Shaping a nanobody against a helical site on a transglycosylase

A single tyrosine was the only aromatic residue in this site on the target, a transglycosylase. It lay on a helical surface where leucines and isoleucines mingled with charged side chains.

The target sequence: MKVTCDRCHKEFDNILKEKEKQIDGQCIIRTYLECPHCGEQYDVCYDSQSTLVLKKQIRRHTAMLGIIRDEHQYRRKLKDIEKKQKRLEREMKILQTKYCKYFEEKED

The starting binder, a nanobody (VHH): EVQLVESGGGLVQPGRSLTLSCAASGFTLGNDFTGWYRQAPGKQRELVAAIVGGNTFYADSVKGRFTISRDNAKNSIYLQMNSLRPEDTALYYCAAYSDSSYRWYWGQGTQVTVSS

Structure prediction before any mutation:
């Protein structure tokens, strides 16, 4: 899958890169795209240990829906997944707001 | 941009049939959760039918009357609603979970009204 660089207008492959930093005893992971033609970087998301655990739990529990046949158990699992999803969305937004500048401390 | 767009709602008499369609754009429906929810006036939104992987799920209130299906080539899901009853009157929403973006997406809804 190709994306177009906003800076140099050339297409490049959508290959994600990661960089992590320890900030106040917490590991924060930045996921980004980098244009191979001009080096411009584009943020995709930020993760902490908590959001990584939530992502794994959501993936696993969503797969379990494919084998549950009892309606009560199905609805209960689905509600649990939705709750974890809302928590994940909140946490990822907080991380992006709080930590984006910590990865791009540069002068223009 | 990711969008889910529902169509096929309308006003029908009890006992009639409708087919709802939901077209996805901006992502591939895949093997993740896709489904139909409905919300009647004054009630909470409830799951009607879902596909996860190759397996389908139906609420007890619609089993035997409604059929969910997915056409991967058209990136769309459908809800065939037979033997409609006045209590099926609701705003029907398409929903999908994207494992690649870790987000739920919702359509704007299509109104189904079953009335004499």
């Amino acid at each position: 899958m190709k994306v177009t660089c906003d800076r140099c207008h050339k297409e490049f492959d959508n290959i994600l890169k990661e960089k992590e930093k320890q900030i106040d005893g917490q590991c924060i992971i930045r996921t980004y795209l980098e244009c191979p033609h001009c080096g411009e970087q584009y943020d995709v998301c930020y993760d902490s240990q908590s959001t990584l655990v939530l992502k794994k739990q959501i993936r696993r529990h969503t797969a379990m829906l494919g084998i549950i046949r009892d309606e009560h158990q199905y609805r209960r699992k689905l509600k649990d997944i939705e709750k974890k999803q809302k928590r994940l969305e909140r946490e990822m937004k907080i991380l992006q707001t709080k930590y984006c500048k910590y990865f791009e401390e540069k002068e223009d | 941009e990711v969008q889910l767009v529902e169509s096929g709602g309308g006003l029908v008499q009890p006992g009639r049939s409708l087919t709802l369609s939901c077209a996805a754009s901006g992502f591939t429906l895949g093997n993740d959760f896709t489904g139909w929810y409905r919300q009647a006036p004054g009630k909470q939104r409830e799951l009607v039918a879902a596909i996860v992987g190759g397996n389908t799920f139906y609420a007890d209130s619609v089993k035997g009357r409604f059929t969910i299906s997915r056409d991967n080539a058209k990136n769309s899901i459908y809800l065939q609603m037979n033997s409609l009853r006045p209590e099926d009157t609701a705003l029907y929403y398409c929903a999908a979970y994207s494992d690649s973006s870790y987000r739920w997406y919702w359509g704007q809804g299509t109104q189904v009204t079953v009335s004499s």

All structures and binding effects described here were predicted by computation, and none was measured. Residues are numbered sequentially along each chain, without an antibody scheme, and every edit was to the binder.

The first mutant, F57I in CDR2 with Y97L and W104Q in CDR3, ranked worse than the starting design. Each edit removed an aromatic side chain, but neither design had a reliable placement on the target, so contacts could not explain the result.

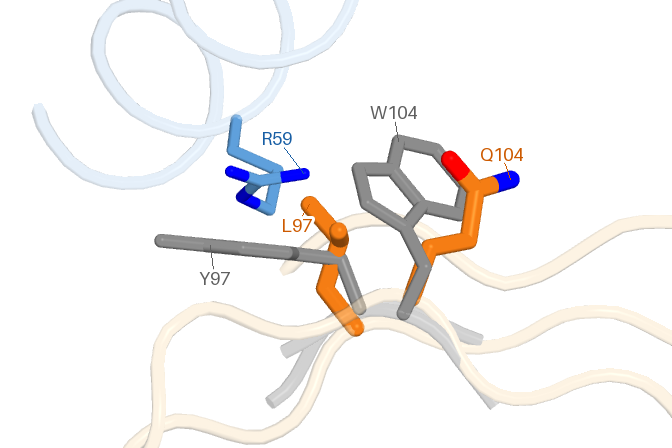
W104Q and Y97L near target Arg59, with the old binder laid onto the new pose, old side chains gray, new ones orange and target residues blue. Each close-up shows one of several predicted models, with close polar atoms joined by dashes; a bond that most other predictions lack is treated as absent in the text.

Combining F57E, Y97T and Y102T also underperformed the start in silico. Polar groups replaced aromatic rings, and the binding geometry remained uncertain.

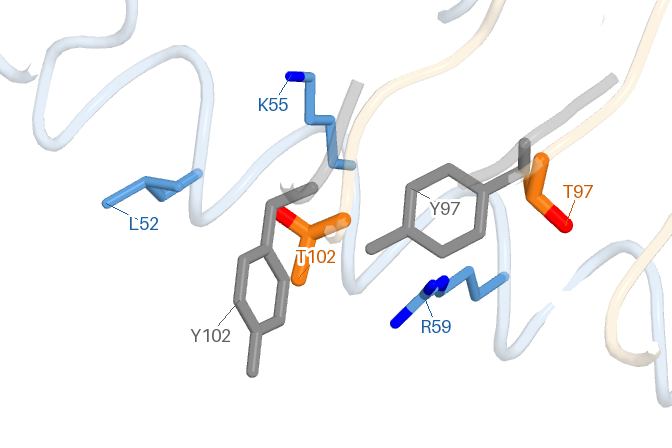
Y102T and Y97T near target Leu52, Lys55 and Arg59, with the old binder overlaid on the new pose.

The CDR2 pair N55I and F57M scored below the start. These aliphatic replacements produced no dependable pose either.

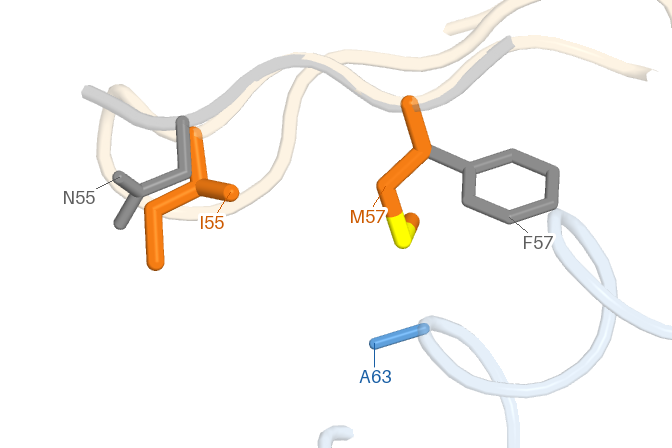
F57M and N55I near target Ala63, with the old binder overlaid on the new pose.

With A59S, Y102R and R103F, the nanobody was predicted to bind worse than the start. Reversing the order of ring and positive charge in CDR3 left its placement unresolved.

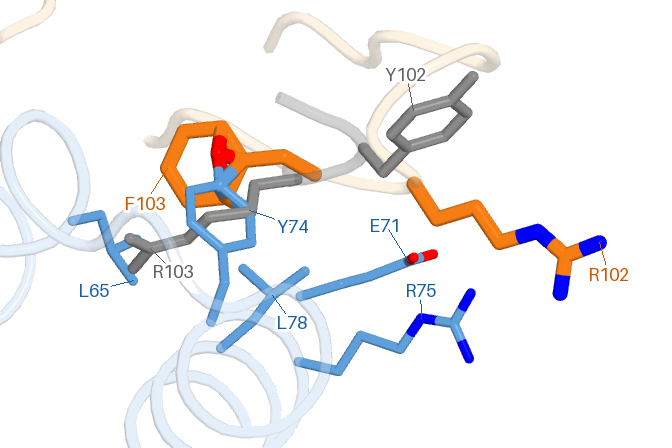
Y102R and R103F near target Tyr74, Arg75 and Leu78, with the old binder overlaid on the new pose.

R103K with W104F ranked better than the start, and both edits were carried forward. A credible pose emerged, with binder Phe104 against target Leu78, Ile81 and Glu82, while binder Lys103 only grazed target Gln85 and Glu89. The smaller ring may have suited this largely hydrophobic patch, although neither edit was tested alone.

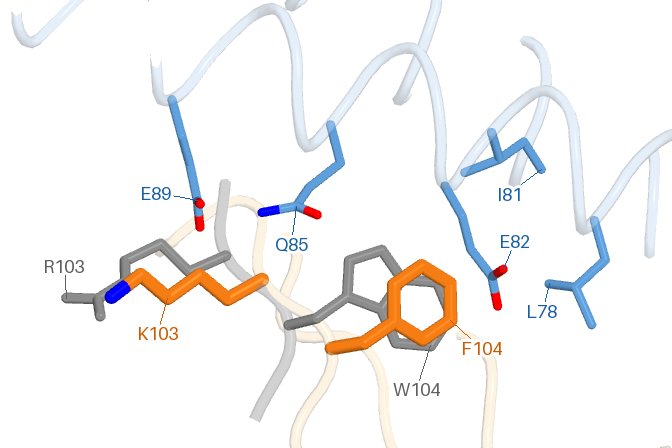
W104F and R103K beside target Leu78, Ile81, Glu82, Gln85 and Glu89.

F33N with Y97V scored far below the best design so far. Binder Phe33, in CDR1, had rested on target Leu78, and binder Tyr97 on target Ile58. The mutant had no clear placement, perhaps because shorter side chains could not cover those hydrophobic residues.

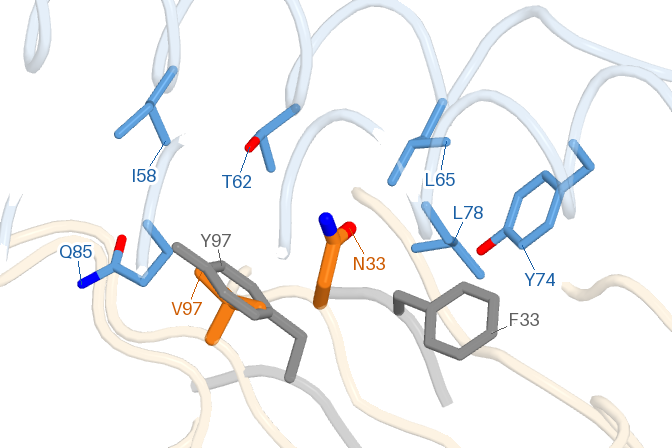
F33N and Y97V among target Ile58, Thr62, Leu65 and Leu78.

A mutant carrying V52Y, F57L and F104W was expected to be a much weaker binder than the best design so far. Binder Val52 had fitted against target Leu65 and Gly66, and binder Phe57 against target Glu71 and Tyr74. Glycine allows a close approach to the backbone, so a tyrosine facing it may have been crowded. With the pose now uncertain, that effect could not be separated from losing the ring at 57 or restoring tryptophan at 104.

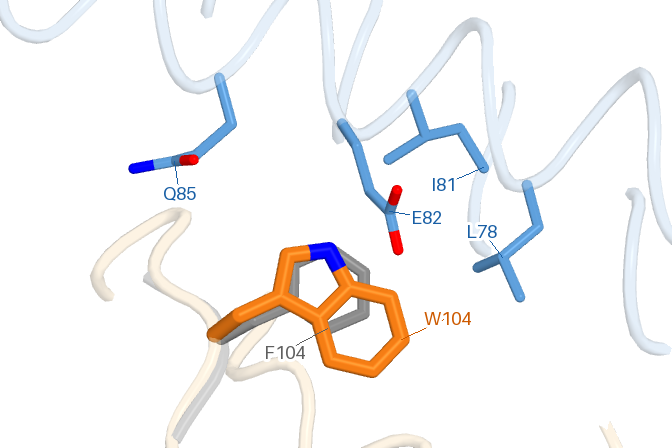
F104W superimposed on the earlier pose, near target Leu78, Ile81, Glu82 and Gln85.

Together, V52I and Y102N ranked far worse than the best design so far. Binder Tyr102 had lain against target Lys55 and Leu88, with a hydrogen bond to Arg59 and a backbone hydrogen bond to Gln85. Asparagine offers much less nonpolar surface, which may help explain why the pose became unreliable.

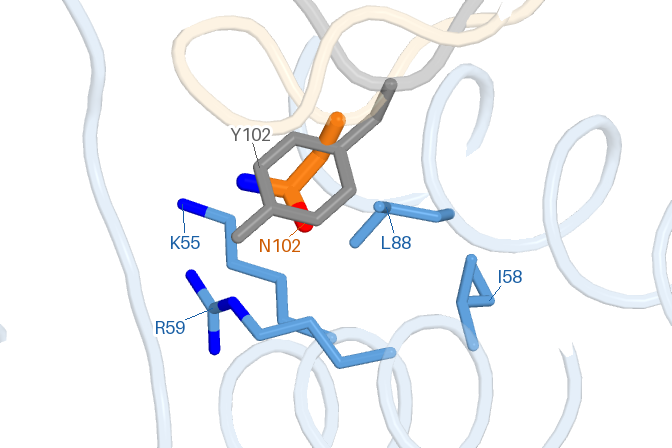
Y102N beside target Lys55, Ile58, Arg59 and Leu88.

A50Y, N55T and K103N greatly underperformed the best design so far in silico. Binder Ala50 had touched target Tyr74, while binder Asn55 had met target Gly66 and hydrogen-bonded to Arg69 and the Leu65 backbone. No trustworthy pose remained. Crowding at the target tyrosine and loss of the amide's bonds were both plausible causes.

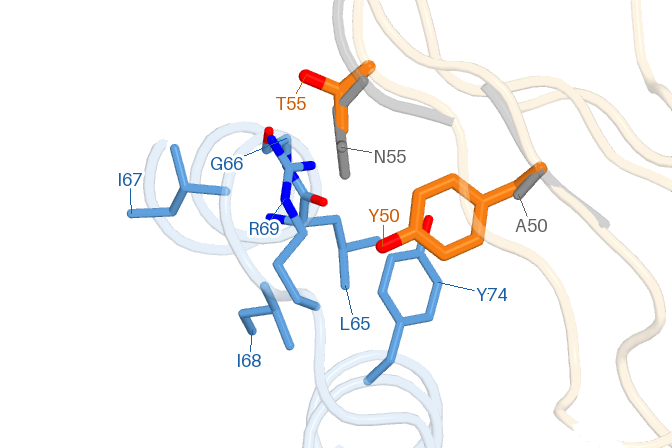
N55T and A50Y superimposed on the earlier pose, near target Leu65, Gly66, Arg69 and Tyr74.

The pair F33I and Y102K was predicted to bind worse than the best design so far. It removed the rings that had covered target Leu78 and Leu88, and its placement was doubtful. The new lysine might also have been repelled by target Lys55 and Arg59.

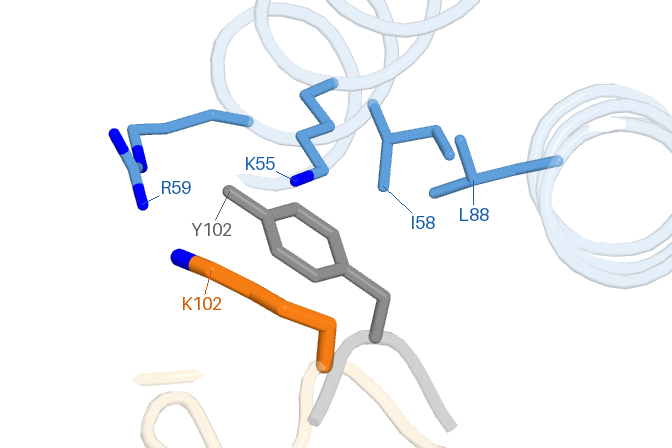
Y102K superimposed on the earlier pose, near target Lys55, Ile58, Arg59 and Leu88.

N55F, Y97F and D99S ranked about level with the best design so far and were not kept. Binder Phe55 still met target Gly66 but lacked asparagine's hydrogen bonds, and binder Val52 lost touch with that glycine. Binder Phe97 stayed on target Ile58. At binder position 99, a backbone hydrogen bond replaced the packing and salt bridge with target Arg59. The lost polar contacts thus seemed dispensable, or were compensated.

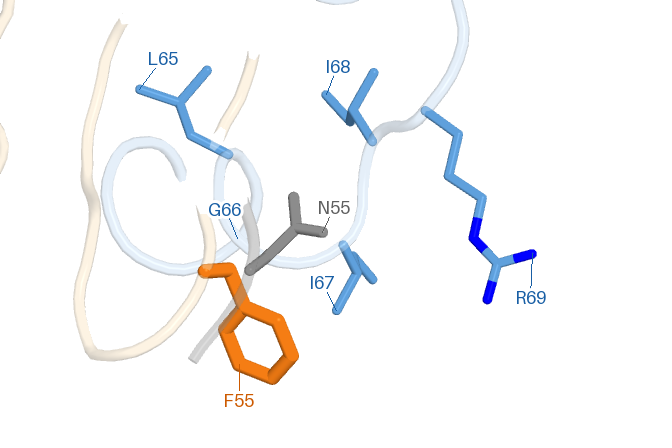
N55F beside target Leu65, Gly66 and Arg69.

With F33Y, N55W and Y102W, the nanobody ranked far worse than the best design so far. Every edit enlarged a side chain that had already touched the target, and the mutant could not be placed with confidence. Aromatic character alone was apparently insufficient, and the added bulk may have spoiled the fit.

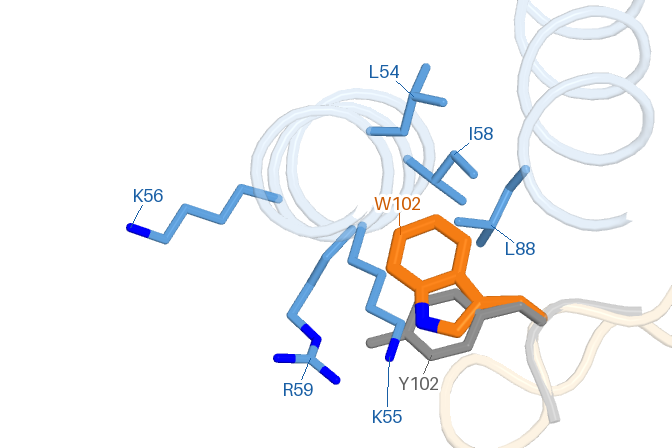
Y102W superimposed on the earlier pose, near target Lys55, Ile58, Arg59 and Leu88.

The mutant V52F, N55D and F104N was expected to be a weaker binder than the best design so far. It put a ring and a negative charge where valine and asparagine had met target Leu65 and Gly66, and removed the ring covering target Leu78 and Ile81. Its pose was too uncertain to show which change mattered.

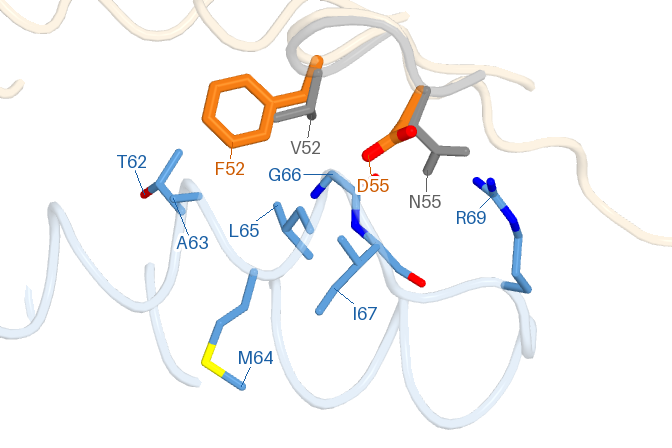
N55D and V52F superimposed on the earlier pose, near target Thr62, Leu65, Gly66 and Arg69.

D99L with Y102F scored far above the best design so far, and both edits were retained. Binder Leu99 gave up the salt bridge but lay against target Arg59 and Thr62, with a backbone hydrogen bond to the arginine. Binder Phe102 lost tyrosine's hydrogen bond to target Arg59, kept its other contacts, and added packing against target Ile58 and Arg59. Elsewhere, binder Val52 reached target Thr62 and binder Tyr97 settled against target Gln85, while binder Phe104 left target Ile81. Arginine has a hydrocarbon stem beneath its charged tip, and covering that stem and its neighbors was probably worth more than pairing with the charge. The credit belonged to the edits jointly.

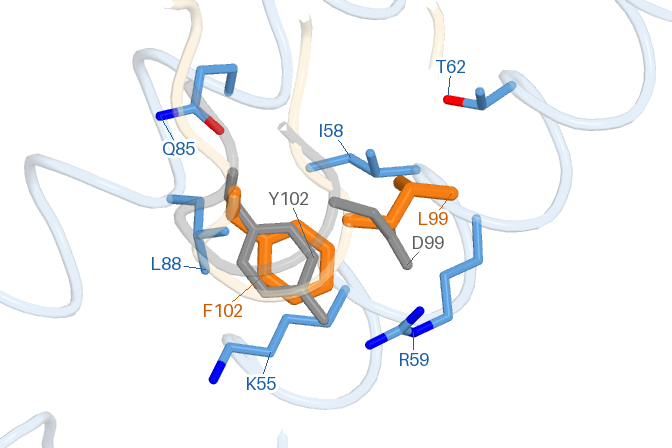
Y102F and D99L beside target Lys55, Ile58, Arg59, Thr62, Gln85 and Leu88.

D32R, V52I and L99Y were together predicted to bind far worse than the best design so far. Binder Asp32 had made no lasting contact, whereas binder Val52 and Leu99 had both rested on target Thr62. Larger side chains may not have fitted there, though no reliable pose was available to confirm this.

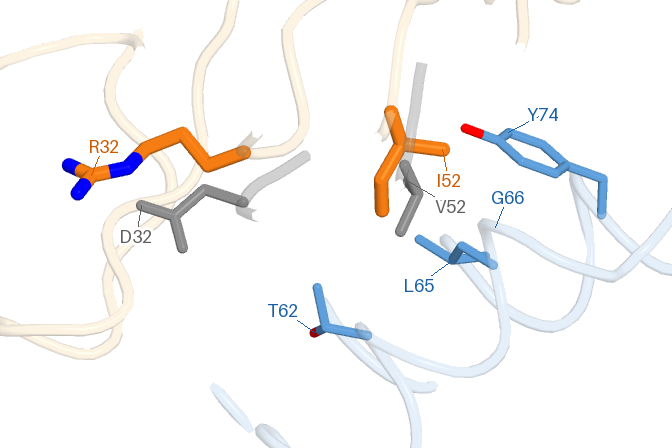
V52I and D32R with target Thr62, Leu65, Gly66 and Tyr74.

N55S, Y97F and K103I outperformed the best design so far in silico, and all three were kept. Binder Ser55 hydrogen-bonded to the backbone of target Gly66, replacing asparagine's bonds to target Arg69 and the Leu65 and Ile68 backbone. Binder Phe97 lost a hydrogen bond to target Gln85 but stayed against that residue and Ile58, and also reached target Ile81. Binder Ile103, like the lysine before it, only brushed target Gln85, and binder Val52 drew away from target Gly66. Wider hydrophobic contact at 97 may have helped, but Y97F had also appeared in a mutant that made no headway, so the other edits or the changed background probably mattered.

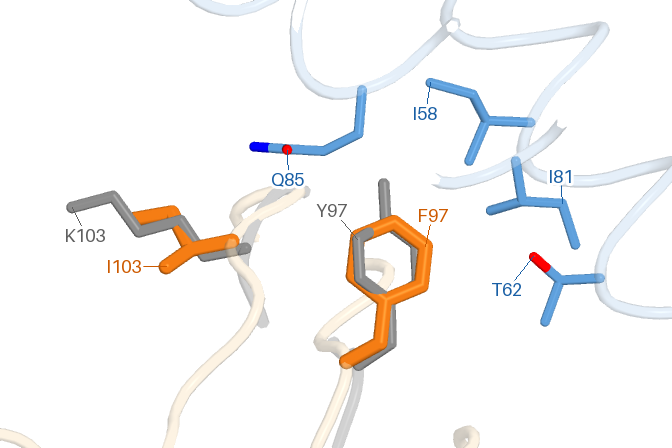
Y97F and K103I beside target Ile58, Thr62, Ile81 and Gln85.

A mutant with F33L, A50M and A59Y scored far below the best design so far. Binder Leu33 kept target Leu65 but exchanged Leu78 for Thr62. Binder Met50 and Tyr59 pressed against target Tyr74 and Glu71, respectively, which the alanines had scarcely reached. Meanwhile, target Arg75 lost its salt bridge to binder Glu46 and its backbone hydrogen bond with binder Leu47, and binder Phe97 left target Ile81. The added bulk may have shifted the nanobody, gaining local contact at the expense of the wider interface.

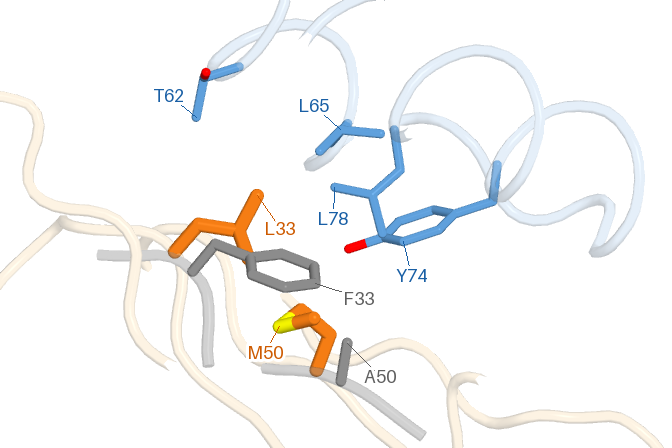
F33L and A50M beside target Thr62, Leu65, Tyr74 and Leu78.

The best design overall carried N55S, Y97F, D99L, Y102F, R103I and W104F relative to the start. It ranked far better than the start, and its interface was predicted with moderate confidence.

Its sequence: EVQLVESGGGLVQPGRSLTLSCAASGFTLGNDFTGWYRQAPGKQRELVAAIVGGSTFYADSVKGRFTISRDNAKNSIYLQMNSLRPEDTALYYCAAFSLSSFIFYWGQGTQVTVSS

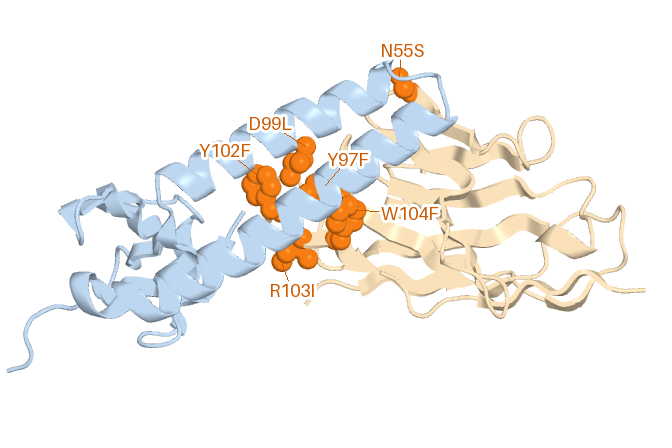
The whole final complex, with the target pale blue, the binder pale orange and side chains that differ from the start as orange spheres.

Against this target, the predictions favored a hydrophobic CDR3: binder Phe97 on target Ile58, Ile81 and Gln85, binder Leu99 on target Arg59 and Thr62, binder Phe102 across target Lys55, Ile58, Arg59 and Leu88, and binder Phe104 on target Glu82. They also favored keeping binder Phe33 on target Leu65 and Leu78, and binder Phe57 on target Glu71 and Tyr74. Small side chains suited binder positions 50, 52 and 55, and the binder's framework residues Glu46 and Leu47 held target Arg75. The changes they disfavored were added bulk at binder position 50 or 52, any tested replacement of Phe33 or Phe57, and loss of the ring at 97, 102 or 104. Because every mutant combined several edits, each of these preferences remained an inference.